A tyrosine on a strand of the target, elongation factor P from a Planctomycetota bacterium, lies where two helices of a 91-residue minibinder meet the protein. Around it are further strands and short loops, bearing a mix of nonpolar, polar and charged side chains. Structures and changes in binding both come from computation, and none has been measured in the lab.

Target sequence: MANVDTSELRNGIKVIFDRAPWIVLNVDFVKPGKGQAFYKIRVQNLLTGNSQEKTLRSGEKVEAADVTDADMSYLYADANGYVFMDKNTYDQITVPTKAVGDQKDFLLENMDVSVTLWNGEPIAVRLPNSVVMEIVYTEPAVKGDTQSRVMKPAKLATGAEVQVPIFVAQGDKITINTQSREYLGRAGK

Starting binder sequence: GRRRRRRRRRRRRNPPLPEELREEFREIIRKLRERKRRNKDDLSREERKKEKREIKKALRAWFQKVKKALPNSDERRRFKVVYKFFMRELN

A model of the two together, with the target as the first chain:
């Protein structure tokens, strides 16, 4: 494993702390009038998402993390998890169900995603910010009032349930925020 | 017993392709990888278009054989998704 000197730290560098991979979010070099210069860094744990601040002496070595992001396309799910294909190499990988998590609710065949790999193992998937999906079940639409803020549940083909305005009909295509799970509007037709 | 019947049903939902079709697909992928790695100066514009058409033709023929080998659409779904991926990549 390669070491990174504190002078090489910058936003986006991946390092090992506490046997886990972290990404550097911010680096502040501090040179006090008295005492040794040091670096204050803000880092995010790539397994947990937690952030914290660390202080490192100038010249301290930090272990580099073997973390890469790969552009992939979602293919299908099987008993072992979700299968993706690398868009550059055409290699297929299986991302475990737990690493995909609730994002499975918005994962569509051949959707382009980013997969984060640590030591070659998939640890995270990042979906596009929004997705267009068809409603497979909801109660009949309330005709004539598209300005209503009254919401009702609707089911998607993935089994996910989202809240939609009461004027939305079964079979409609809607745009959904993949992070907040909020209805953003009807997609054409 | 009854537990074995349930395990058999899960395996049958994702049957493998015959070995001959798997080999045919690997050859198509090899050609796709070679095309992607090739310098643009290695082939003329017309040669690149011909290569693309030949790969598309091979991929279509392969998928028609997949349909014959796995007539149930649920059983072949994963191969259909892969087929669509490569057809998109060739555009």
């Amino acid at each position: 494993m390669a070491n990174v000197d504190t002078s090489e730290l910058r936003n986006g560098i991946k390092v090992i702390f506490d046997r886990a991979p972290w990404i550097v979010l911010n680096v502040d070099f501090v040179k006090p009038g008295k005492g040794q210069a040091f670096y204050k860094i803000r880092v995010q744990n790539l397994l947990t998402g937690n952030s914290q601040e660390k202080t490192l002496r100038s010249g301290e070595k930090v272990e580099a993390a073997d973390v890469t992001d790969a552009d992939m396309s979602y293919l299908y799910a099987d008993a072992n998890g979700y299968v993706f294909m690398d868009k550059n190499t055409y290699d297929q990988i299986t991302v475990p169900t737990k690493a995909v998590g609730d994002q499975k609710d918005f994962l569509l065949e051949n959707m382009d995603v980013s997969v984060t790999l640590w030591n070659g193992e998939p640890i995270a998937v990042r979906l596009p910010n929004s997705v267009v999906m068809e409603i497979v079940y909801t109660e009949p639409a309330v005709k004539g009032d598209t300005q209503s803020r009254v919401m009702k549940p609707a089911k998607l083909a993935t089994g996910a349930e989202v809240q939609v305005p009461i004027f939305v009909a079964q079979g409609d295509k809607i745009t959904i925020n993949t992070q907040s799970r909020e209805y953003l509007g009807r997609a054409g037709k | 017993g009854r537990r074995r019947r349930r395990r058999r049903r899960r395996r049958r939902r994702n049957p493998p392709l015959p070995e001959e079709l798997r080999e045919e697909f690997r050859e198509i992928i090899r050609k796709l990888r070679e095309r992607k790695r090739r310098n643009k100066d290695d082939l003329s514009r017309e040669e690149r278009k011909k290569e693309k058409r030949e790969i598309k033709k091979a991929l279509r023929a392969w998928f028609q054989k997949v349909k014959k080998a796995l007539p149930n659409s649920d059983e072949r779904r994963r191969f259909k998704v892969v087929y669509k991926f490569f057809m998109r990549e060739l555009n």

In the starting model, the binder's helix 1 lies by target residues Lys87 to Asp91, including that tyrosine, Tyr90. Helix 3 also reaches Tyr90 and extends across the target's Met85, Leu75 and Tyr76 to Glu109, Asn110 and Asp112. Each step makes one replacement in the binder and is compared with the parent sequence, meaning the best design up to that point.

The first step is F85Q; relative to the parent sequence, predicted binding deteriorates sharply. The binder's Phe85, on helix 3, rests against the target's Ser73, Met85, Lys87 and Tyr90. With glutamine there, the binder cannot be placed on the target with confidence. A flexible polar amide is probably a poor substitute for a flat nonpolar ring between methionine and tyrosine side chains.

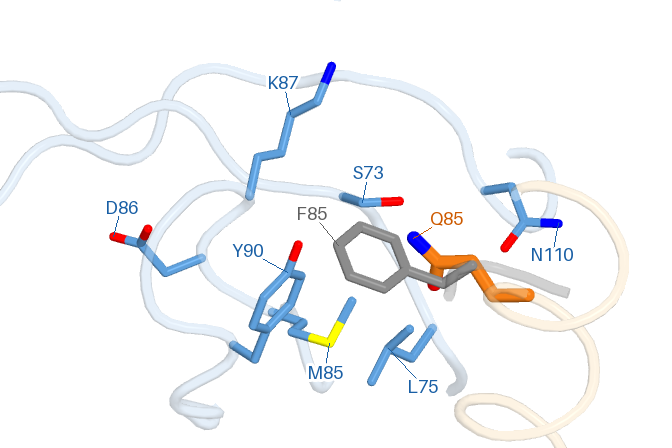
F85Q, with the old side chain in gray, the new one in orange and target residues, including Ser73, Met85, Lys87 and Tyr90, in blue. Throughout, dashed lines are the polar contacts of just the one model drawn; the text counts only contacts that most of the models share.

The V81W variant, set against the parent sequence, is predicted to be a much weaker binder. Val81 of helix 3 touches the target's Leu75 and Glu109, and its backbone hydrogen bonds to Asn110. The tryptophan variant has no reliable bound arrangement. Its large indole ring may simply not fit where the helix runs this close to the target.

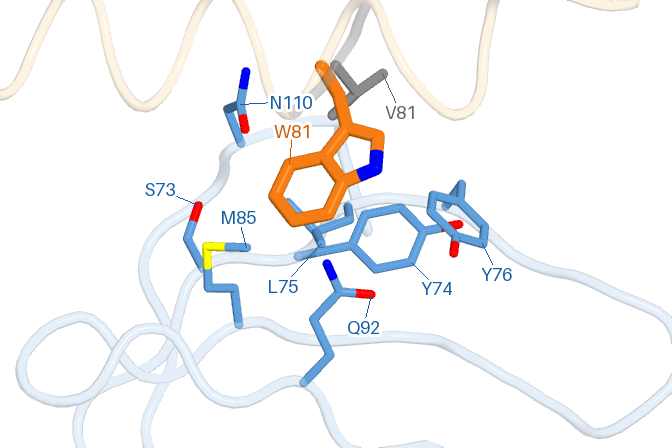
V81W laid onto the parent's pose, near target residues Leu75, Tyr76, Met85 and Asn110.

R88H is worth a look, because it severely impairs modelled binding. Arg88, late in helix 3, forms a salt bridge with the target's Asp112 and a hydrogen bond to the backbone of Asn110, despite lying near the like-charged Lys87. With histidine, the complex becomes uncertain. Histidine is shorter and mostly neutral, so it is unlikely to serve both partners.

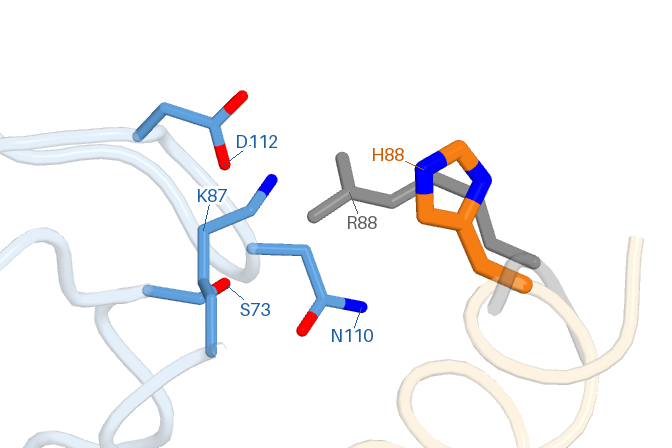
R88H laid onto the parent's pose, with target residues Ser73, Lys87, Asn110 and Asp112.

R33A greatly weakens predicted binding to the target. From helix 1, Arg33 pairs with the target's Asp91, hydrogen bonds to the backbone of Thr89 and lies against Tyr90. The alanine variant yields no trustworthy pose. A methyl group offers neither charge, hydrogen bond donors nor reach, and this step cannot tell which loss matters most.

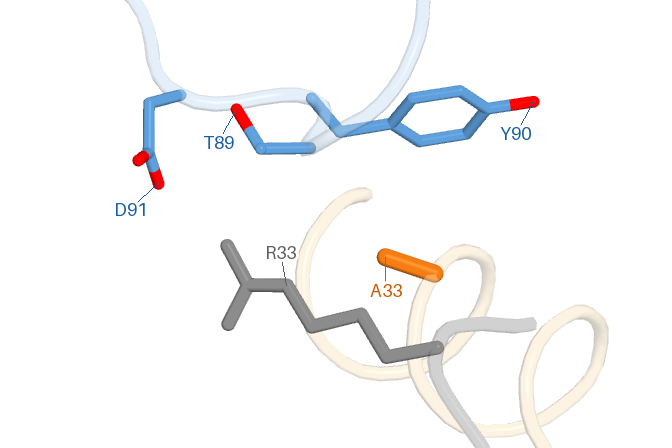
R33A beside target residues Thr89, Tyr90 and Asp91.

Next comes L32M; relative to the parent sequence, computed binding improves. Leu32 of helix 1 leans on the target's Tyr90, and methionine does the same, so the contacts alone do not explain the gain. The unbranched, sulfur-containing side chain may settle more comfortably against the aromatic ring. Met32 becomes part of the parent sequence.

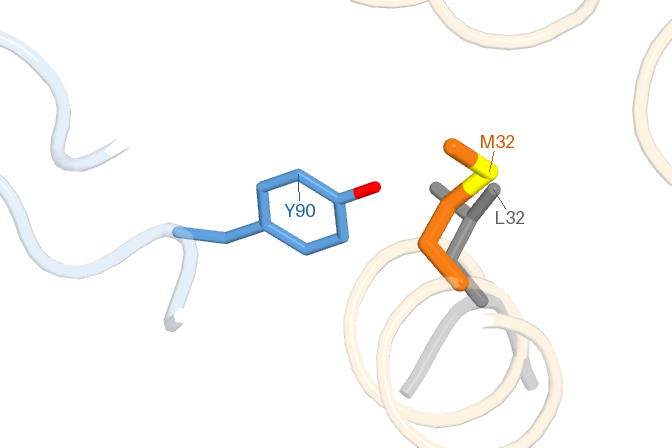
L32M next to the target's Tyr90.

The R88K variant, set against this new parent sequence, is expected to bind far more weakly. Lysine keeps the positive charge but holds no lasting contact with the target, giving up arginine's links to Asp112 and the Asn110 backbone. The binder's Lys36 also loses its hydrogen bond to the backbone of the target's Lys87. Together with the histidine result, this suggests a need for arginine's long reach and its guanidinium group, which can donate hydrogen bonds in several directions.

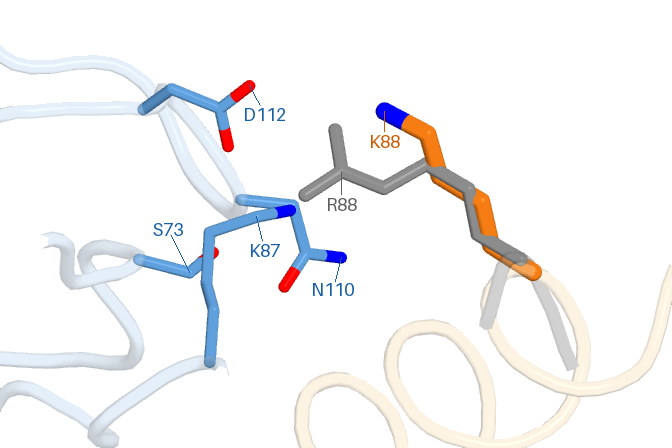
R88K with target residues Ser73, Lys87, Asn110 and Asp112.

K84F deserves attention, because it badly impairs predicted binding. Lys84 on helix 3 only grazes the target's Asn110, yet with phenylalanine the binder's position is no longer well defined. So faint a contact does not account for the drop, though an aromatic ring may be ill suited to this polar edge of the site.

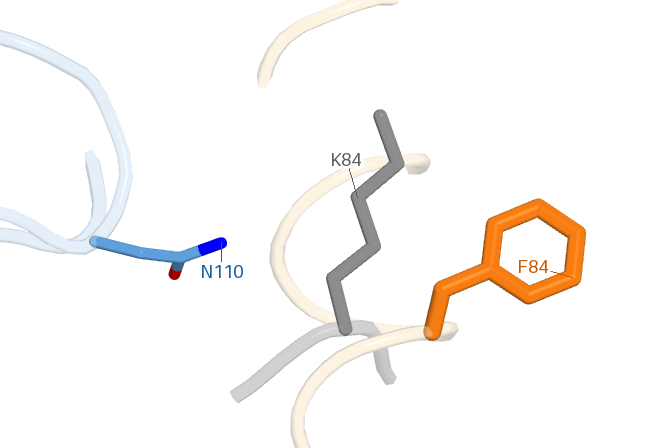
K84F near the target's Asn110.

R9E weakens computed binding by a wide margin. Position 9 lies in the arginine-rich loop at the binder's N-terminus, and neither arginine nor glutamate has a persistent contact with the target there. The replacement reverses a charge, which could matter at a distance, but the contacts offer no explanation.

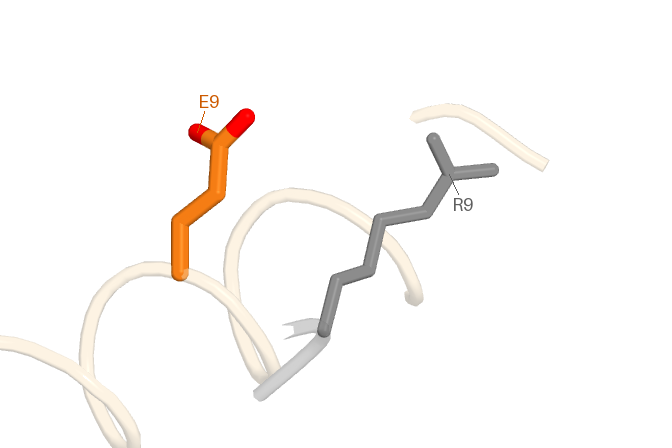
R9E, with the old binder laid onto the new pose and no target residue close enough to draw.

The following step is F85V; relative to the parent sequence, predicted binding falls steeply. The ring that lies among the target's Ser73, Met85, Lys87 and Tyr90 gives way to a short branched side chain, and no dependable pose emerges. Valine is nonpolar where glutamine is polar, yet both fare poorly. The position therefore seems to need size and shape as well as hydrophobicity.

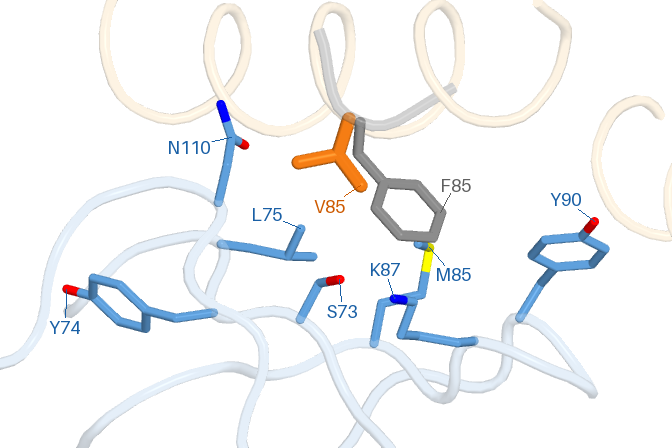
F85V among target residues including Ser73, Met85, Lys87 and Tyr90.

The R88H variant, now made in the parent sequence that carries Met32, is again a much weaker binder in the prediction. Arginine's bonds to the target's Asp112 and Asn110 backbone are given up, and the placement of the binder is once more in doubt. The gain on helix 1 does not appear to make up for this loss on helix 3.

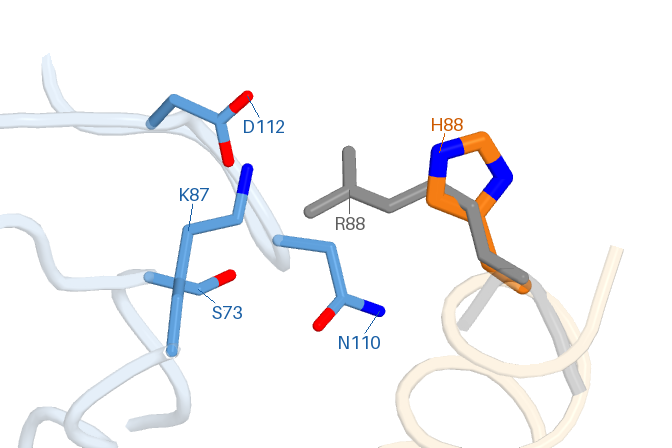
R88H laid onto the pose of the Met32 parent, with target residues Ser73, Lys87, Asn110 and Asp112.

K84G is of interest, because it strongly impairs modelled binding. Glycine, like the lysine before it, just brushes the target's Asn110, so the contacts reveal little. Glycine tends to destabilize helices, but that would not explain the phenylalanine result. Both replacements remove a positive charge near the target's Glu109, which is a possible common cause.

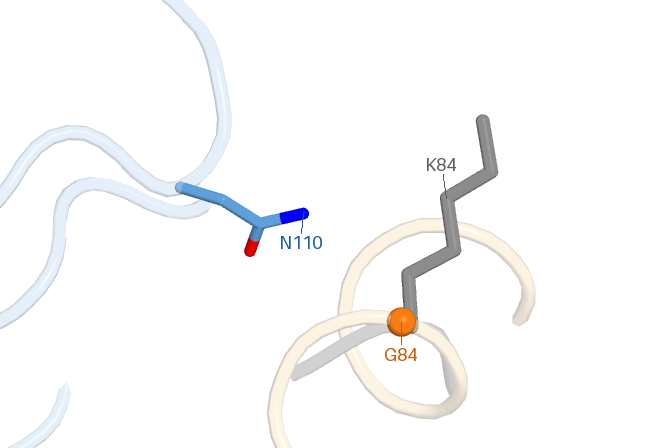
K84G near the target's Asn110.

E89L substantially weakens predicted binding. Glu89, near the end of helix 3, makes only glancing contact with the target's Lys87 and Tyr90. Leucine settles against Tyr90, but the binder's Phe85 loses its own contact with that ring, and Arg88 no longer sits close to the target's Lys87. The new nonpolar contact seems to come at the expense of a more valuable one, and the relief of charge repulsion does not compensate.

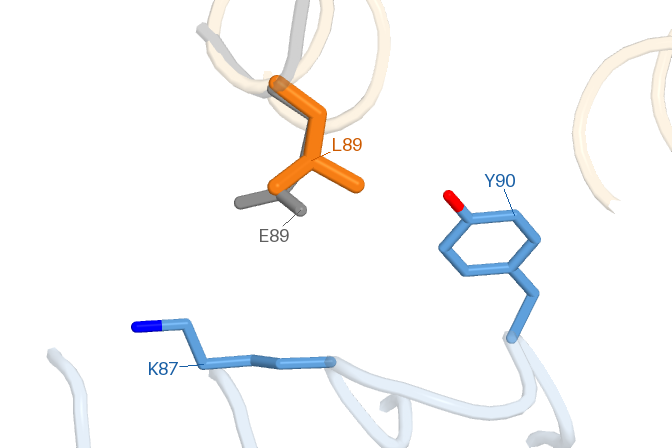
E89L beside target residues Lys87 and Tyr90.

Another step on helix 1 is F25Y; relative to the parent sequence, predicted binding improves. Phe25 has no consistent contact with the target, whereas tyrosine forms a hydrogen bond to the target's Gln92. The added hydroxyl probably accounts for the gain, supplying a polar link while preserving the ring. Tyr25 joins Met32 in the parent sequence.

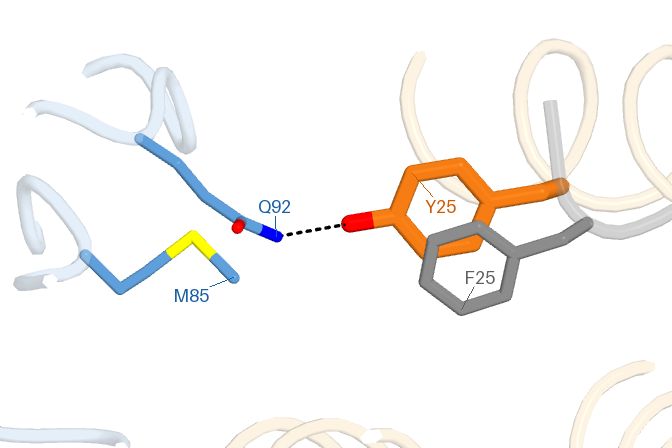
F25Y with target residues Met85 and Gln92.

The V81A variant, set against the updated parent sequence, is predicted to be a roughly equivalent binder. Alanine still touches the target's Leu75 but loses the contact with Glu109 and the backbone hydrogen bond to Asn110. Meanwhile the binder's Val82 meets the target's Met85, and Lys84 forms a salt bridge with Glu109, gains that may offset the losses. Position 81 thus appears to tolerate shrinking far better than the bulk of tryptophan. The parent sequence keeps valine.

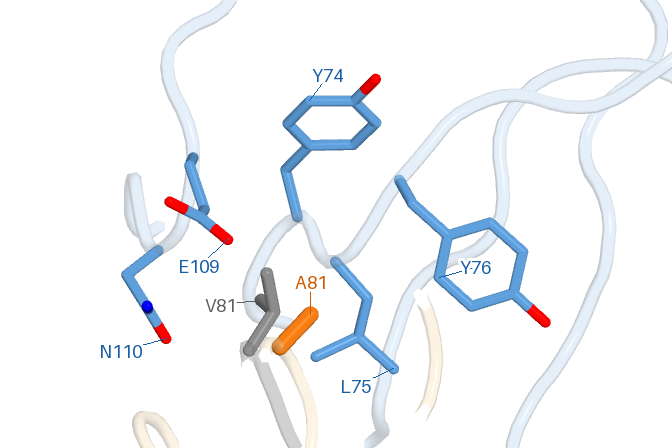
V81A with target residues including Leu75, Glu109 and Asn110.

F85H merits a look, because it heavily impairs computed binding. Histidine trades phenylalanine's contacts with the target's Ser73, Met85, Lys87 and Tyr90 for a contact with Leu75 and a hydrogen bond to Asn110. The binder's Glu89 gains a hydrogen bond to Tyr90, but Lys36 leaves the target's Asn88, the Val81 backbone lets go of Asn110, and Arg88 loses a hydrogen bond it has by now formed with Ser73. A smaller, polar ring seems insufficient. Glutamine, valine and histidine all lack phenylalanine's broad nonpolar face.

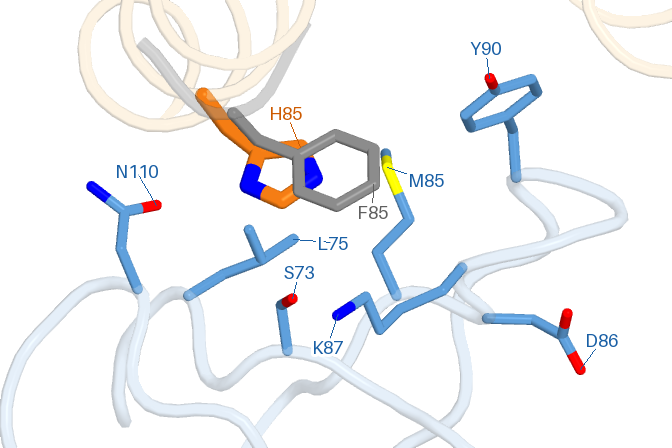
F85H among target residues including Leu75, Met85, Tyr90 and Asn110.

R78V leaves predicted binding essentially unchanged. Arg78 on helix 3 lies against the target's Tyr76, and valine maintains that contact. The interaction probably depends on the hydrocarbon part of the side chain more than on its charge. The parent sequence keeps arginine.

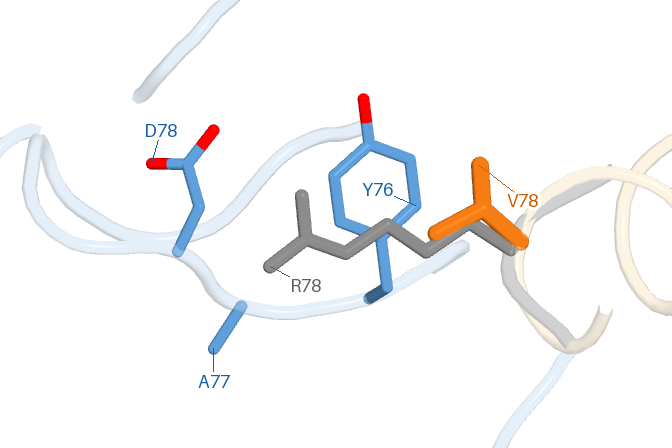
R78V beside target residues Tyr76, Ala77 and Asp78.

The best design overall carries L32M and F25Y. It is predicted to bind far better than the starting binder, and its modelled interface is a confident one.

Final binder sequence: GRRRRRRRRRRRRNPPLPEELREEYREIIRKMRERKRRNKDDLSREERKKEKREIKKALRAWFQKVKKALPNSDERRRFKVVYKFFMRELN

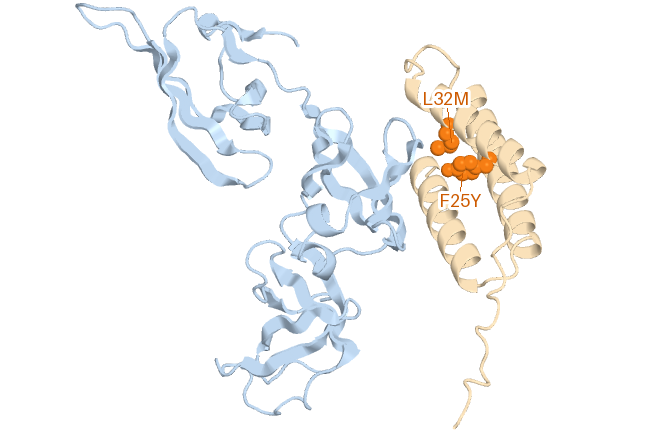
The whole final complex, with the target in pale blue, the binder in pale orange and the side chains that differ from the start as orange spheres.

For this target, the predictions favor nonpolar packing around Tyr90 and Met85, flanked by arginines. Binder position 85 needs a large hydrophobic ring, with phenylalanine well ahead of every alternative tried. The binder's Ile29, Met32 and Phe86 add to the cover over Tyr90, and methionine is preferred to leucine at 32. Arg33 should stay to meet the target's Asp91 and Thr89 backbone, and Arg88 to meet Asp112, Ser73 and the Asn110 backbone, where even lysine falls short. Tyrosine at binder position 25 usefully reaches the target's Gln92.

The models also favor a small side chain at binder position 81, valine or alanine, over the target's Leu75, while position 78 accepts arginine or valine against Tyr76. They argue against bulk at 81, smaller or polar residues at 85, and a leucine at 89 that may compete for Tyr90. They also disfavor exchanging the binder's Lys84 for phenylalanine or glycine, or Arg9 for glutamate, so a residue with little or no target contact cannot be assumed free to change.